# A helical minibinder against a Herbaspirillum huttiense protein kinase

How do you get a small helical protein to settle in one place on a surface full of lysine and arginine? That is the problem posed by this mostly helical site on a protein kinase from Herbaspirillum huttiense. Its long basic side chains offer charged tips and greasy stems, but they are flexible, and glutamates and hydrophobic residues lie among them. Every structure and binding outcome here is computed, and none has been checked by experiment.

Target sequence, possibly a single domain of the kinase: MASTNKHKRISVSNAEAILADLAKWAAGEIGVKLTWAILEERHVFSRQALQAKPEIKAAYLVAKKNLAGGRAELKRDLAVSELSKDALLELKFLREQVREYERKEALWKRRWQQIAYHVRARGMQISKVDAPIPEGVLPPSERETAEILHLFNKEIPASGQV

Starting binder, 94 residues: SSYDRFLDAIDDMQDEILDAIEDADPEDKIDLIDLADFFDELQDFIEENGGEIDANEVAEFFEKYFKNEGFDENAGSFAVDKVLELFEEVLSSQ

In the starting model, binder helix 1 gathers around the target's loop residue K33. Helix 2 runs along the target's K64, R71, K75 and L78. Each mutant is built on the running best and compared with it, and mutations always refer to the binder.

## Helix 2 and the starting contacts of helix 1

I33L/D34S, in helix 2, is predicted to be tolerated, with no real change in affinity. Leucine rests against the target's R71, L74 and K75 just as isoleucine does. Serine replaces the salt bridge to K75 with a hydrogen bond, while binder D37 picks up a salt bridge to that lysine, which may compensate. Binder E47 also loses its contact with the target's W36. The starting design remains the running best.

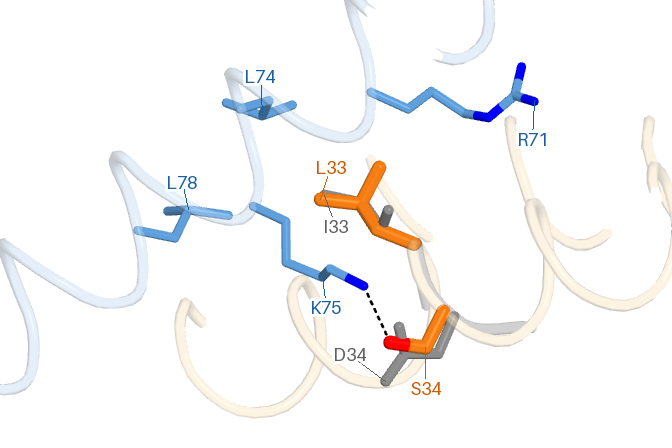
I33L/D34S beside target R71, L74, K75 and L78, with old side chains gray, new ones orange and target residues blue. In every panel, a dashed line is a polar contact in that particular model; some don't hold up in repeat predictions, and the text doesn't count them.

With D11H/D40L, predicted affinity falls sharply. Binder D11, in helix 1, had a salt bridge and a backbone hydrogen bond with the target's K33, and D40, in helix 2, paired with the target's K64 and R71. The mutant has no reliable docked arrangement. Removing carboxylates from beside these basic residues is a plausible cause, though the blame cannot be divided.

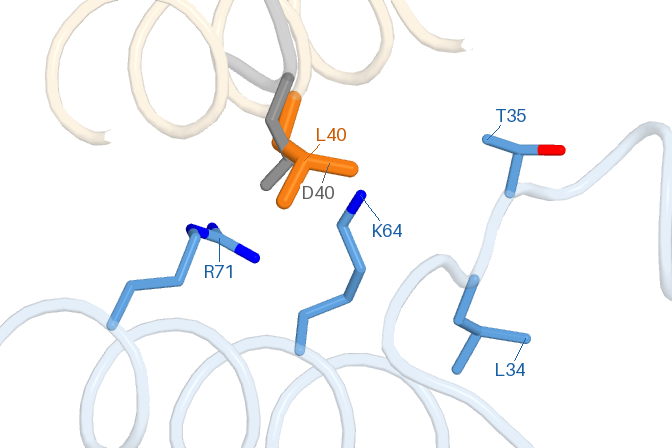
D40L laid onto the earlier design's pose, with target L34, T35, K64 and R71.

D12R leaves predicted affinity essentially unchanged. Neither side chain keeps a steady hold on the target from this helix 1 position, which may be why reversing the charge matters so little. The mutation is not kept.

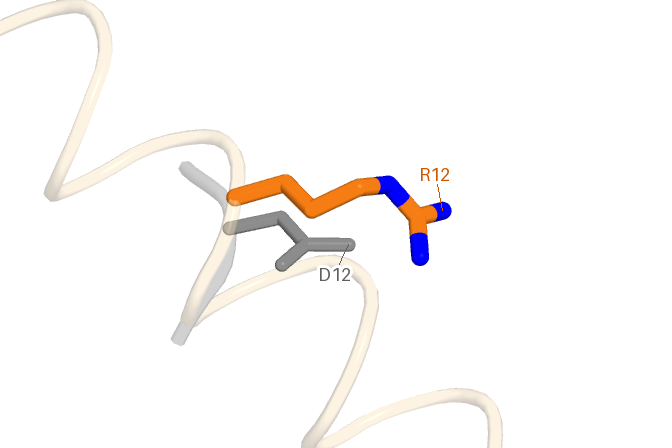
D12R, with no target residue close enough to draw.

D34G/D40E is predicted to be severely damaging. These helix 2 aspartates had bridged to the target, D34 to K75 and D40 to K64 and R71, and the complex can no longer be modelled with confidence. Glycine removes a charge and tends to destabilize helices, while glutamate keeps the charge but moves it outward. Since serine at 34 was tolerated alongside I33L, losing that charge alone seems an unlikely explanation.

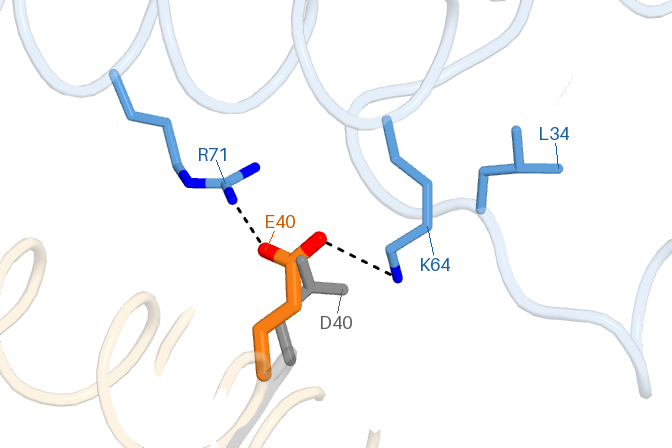
D40E with target L34, K64 and R71.

Predicted affinity also falls with Q43R, though less steeply. The glutamine, farther along helix 2, lay against the target's T35, and with arginine the binder's placement becomes uncertain. A longer, positive side chain may be awkward so near the target's R47. We still have the starting design as the running best.

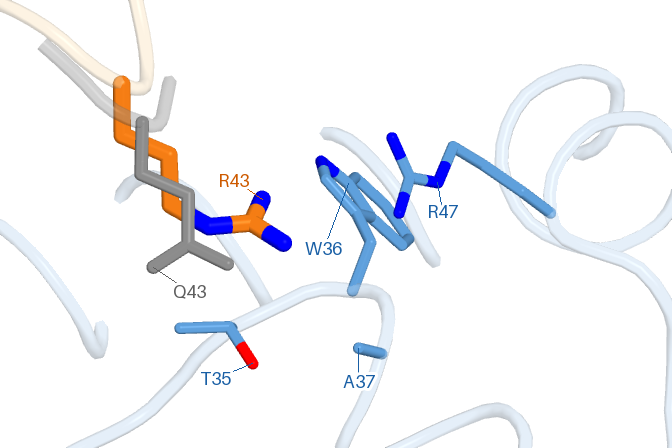
Q43R with target T35, W36, A37 and R47.

## Helix 1 and the target's 32–38 stretch

For D8R/D12R/D15E, all in helix 1, predicted affinity rises, and this mutant becomes the running best. The binder shifts on the target. Where D15 had a salt bridge to the target's K33, the longer E15 lies against K33, T35 and I38 and hydrogen-bonds to T35. Position 8 goes from no steady contact to grazing the target's E40, and R12 still has no partner.

The shift also moves binder D11 off K33 and onto the target's T35, the backbone of A37 and a salt bridge with R47. Binder L7 now leans on R47, while Q14 leaves K33. The new seating probably explains the gain, but no single mutation can claim it, and D12R did nothing by itself earlier.

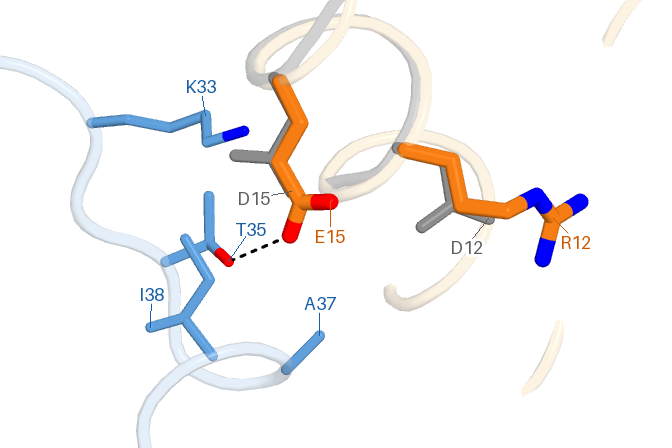
D15E and D12R, with the old binder laid onto the new pose, near target K33, T35, A37 and I38.

D11Q/I33D sends predicted affinity far down. Binder D11 had held the target's T35, A37 and R47, and binder I33 had nestled among R71, L74 and K75. No trustworthy complex emerges. One mutation removes a charge from a salt bridge and the other puts a charge into a hydrophobic contact, so either could be responsible.

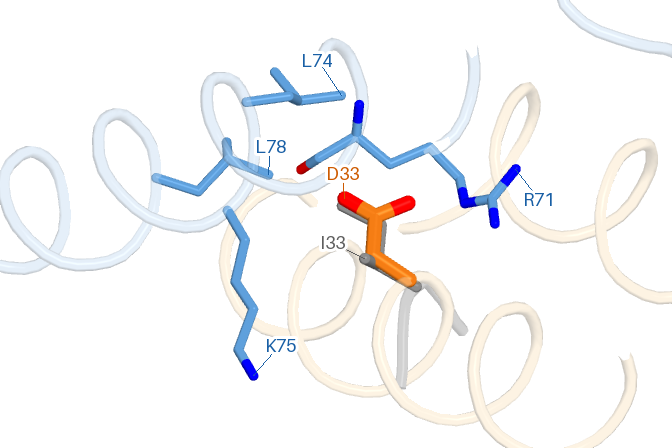
I33D laid onto the earlier design's pose, with target R71, L74, K75 and L78.

D11Q alone is predicted to be highly damaging too, again leaving the docking unresolved. Glutamine can hydrogen-bond, but it is longer than aspartate and cannot form the salt bridge to the target's R47. I infer that this spot wants a short carboxylate, which also fits the earlier histidine mutant. Because D11Q is enough to cause a large drop, the previous pair says little about I33D.

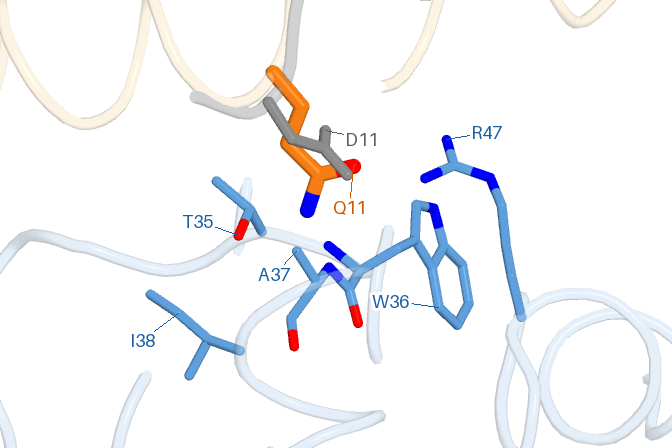
D11Q laid onto the earlier design's pose, with target T35, W36, A37, I38 and R47.

L18I/E47D is predicted to be advantageous and is carried forward. In helix 1, L18 touched only the target's K33 in the shifted pose, whereas the branched I18 reaches V32 as well. In helix 2, binder E47 had a salt bridge to the target's R47 and a hydrogen bond to Q51, and the shorter D47 merely brushes W36, Q51 and K57. Meanwhile, binder R12 finds a salt bridge with the target's E41. The gains along helix 1 may outweigh what position 47 gives up, although neither mutation is tested alone.

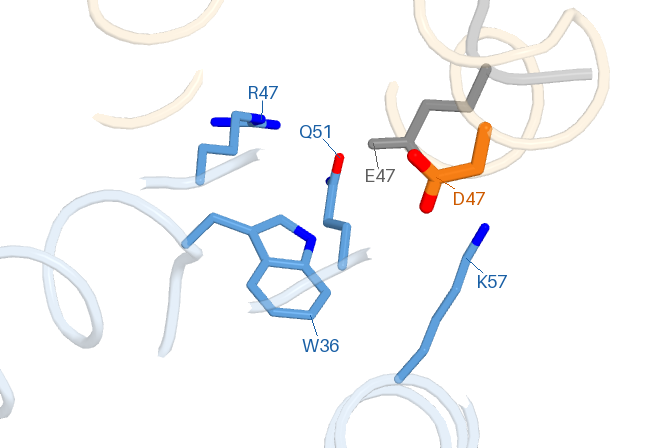
E47D with target W36, R47, Q51 and K57.

## Helix 4, behind the interface

Predicted affinity rises with A79Y/V90F, making it the new running best. Neither helix 4 position has a steady target contact before or after, so the interface offers no explanation. The aromatic rings might change how the binder's own helices fit together, but that is a guess.

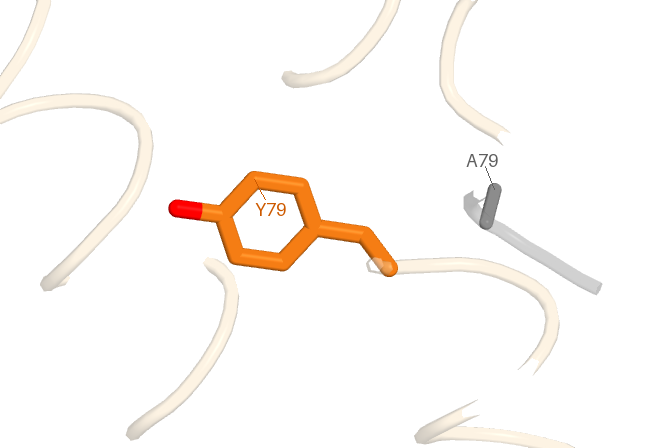
A79Y, with the old binder laid onto the new pose and no target residue close enough to draw.

L86A, in the same helix, is predicted to be advantageous, and it too is kept. Neither leucine nor alanine engages the target. Alanine suits helices and might ease crowding after the aromatic additions, though the contacts cannot confirm this.

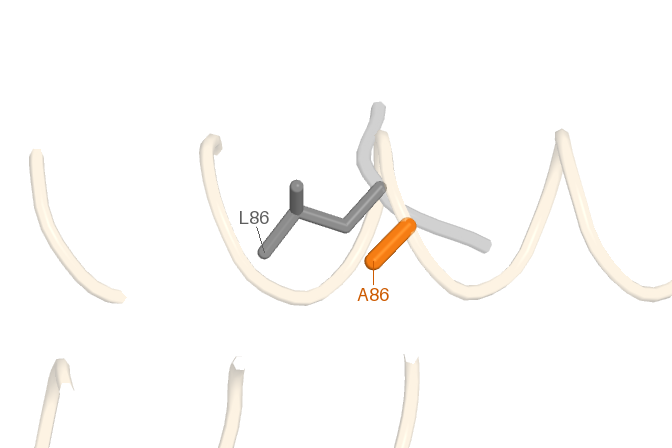
L86A, with no target residue near enough to show.

## The interface rim and the supporting scaffold

Q43D/D54T/N74G brings a large fall in predicted affinity. Binder Q43, which by now hydrogen-bonds to the target's Y60, becomes an aspartate paired with the target's R47. Positions 54 and 74 lie in loops and stay clear of the target. On helix 1, binder R12 loses its bridge to the target's E41, and E15 comes away from K33. A new salt bridge evidently does not guarantee a better interface. Together with Q43R, this suggests that a neutral side chain suits position 43, but the loop mutations may share the blame.

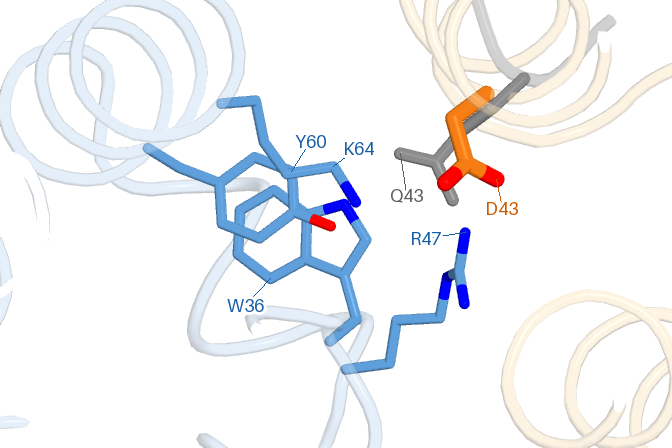
Q43D with target W36, R47, Y60 and K64.

D4N/I21M/N56E is predicted to be strongly damaging. In helix 1, asparagine fails to keep D4's hydrogen bond to the target's Q48, and methionine loses I21's light touch on R71 and L74. Position 56, in helix 3, has no target contact either way. Binder I30 gains contact with the target's L78, but R8 loses a salt bridge to E40 and E15 slips off K33. The pattern suggests a loosened helix 1.

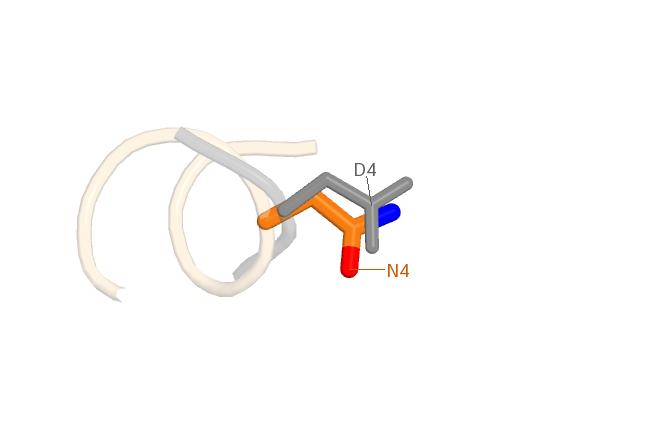
D4N, with the old binder laid onto the new pose and no target residue within drawing range.

With I10T/F39L, predicted affinity drops steeply. Position 10 in helix 1 and position 39 in helix 2 make no steady target contact in either form, so the contacts do not account for it. Both side chains shrink and one becomes polar, which could weaken the core supporting the binding helices.

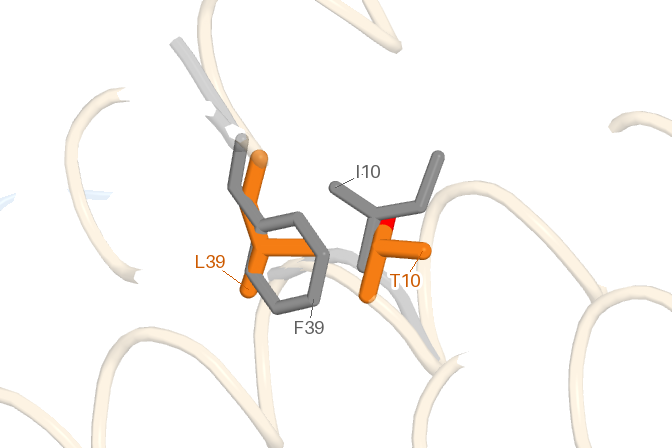
I10T/F39L, with no target residue close enough to draw.

N56E/E60A is predicted to be tolerated, without a gain, so the running best stays. Both helix 3 positions remain out of contact with the target. This makes N56E a less likely culprit in the earlier triple mutant.

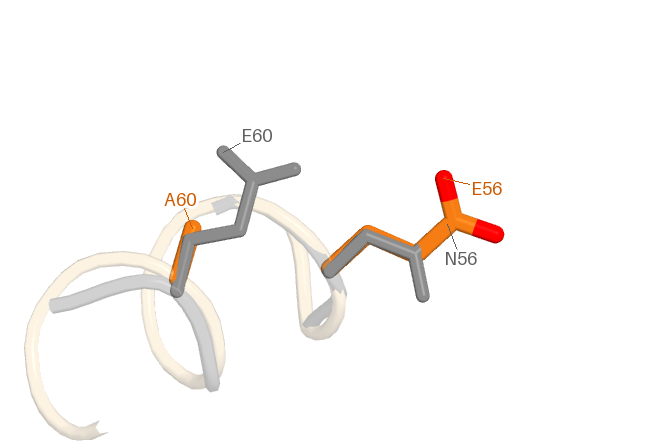
N56E/E60A, with no target residue near enough to show.

Predicted affinity falls a long way for I21M/D72E. Binder M21 skims the target's R71 but no longer L74, and loop position 72 stays away from the target. Binder P26 gains contact with the target's L78, and D47 a hydrogen bond to W36. However, helix 1 loses L7's contact with the target's R47, D11's hydrogen bond to the A37 backbone and R12's bridge to E41. Both mutants containing I21M disturb helix 1, hinting that the stiffer isoleucine helps position it, although I21M is never isolated.

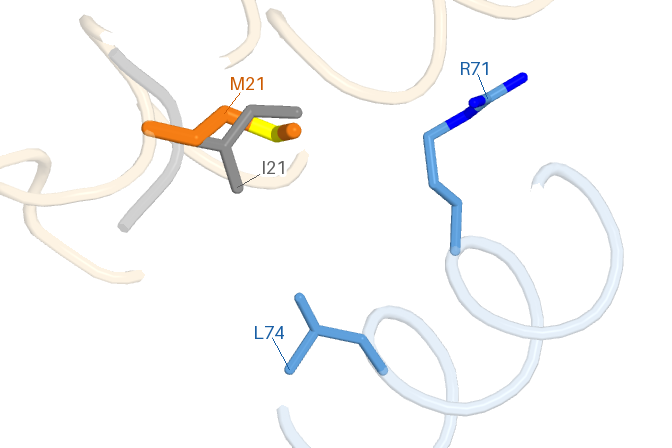
I21M with target R71 and L74.

## The whole interface

The best design carries D8R/D12R/D15E/L18I/E47D/A79Y/L86A/V90F. Its modelled interface is confident, and its predicted affinity is far above that of the start.

Final binder: SSYDRFLRAIDRMQEEIIDAIEDADPEDKIDLIDLADFFDELQDFIDENGGEIDANEVAEFFEKYFKNEGFDENAGSFYVDKVLEAFEEFLSSQ

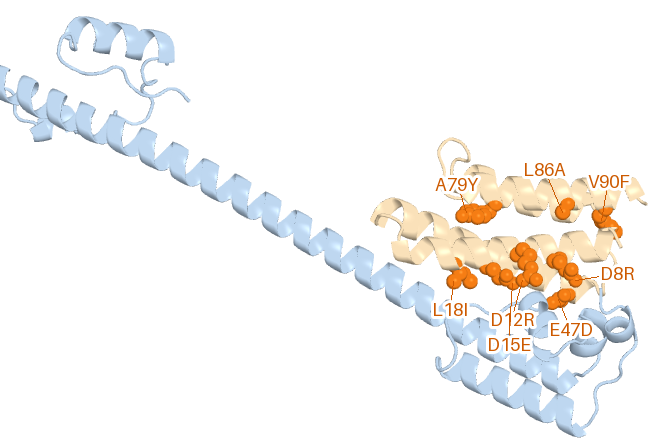
The final complex, with the target pale blue, the binder pale orange and side chains that differ from the start as orange spheres.

On helix 1, the predictions favor aspartate at 11, meeting the target's R47 and A37 backbone despite the like charge of E40 nearby. This is the clearest single requirement. The favored arrangement also has glutamate at 15 against the target's T35, isoleucine at 18 over V32 and K33, and arginines at 8 and 12 facing E40 and E41. Binder D4, Q14 and D19 add polar links to the target's Q48, K64 and K33, respectively.

On helix 2, the predictions favor an aliphatic residue at 33 among the target's R71, L74 and K75, flanked by aspartates at 34, 37 and 40 for K75, R71 and K64. Position 34 appears to accept serine, whereas both mutants that replace D40 fare badly, each with a second mutation. Neutral glutamine at 43 suits the target's Y60.

The predictions argue against neutralizing D11, charging position 43, putting methionine at 21 or shrinking I10 and F39 together, though only D11Q and Q43R show their damage in isolation. They also favor Y79, A86 and F90 away from the target, so the supporting helices deserve attention along with the binding face.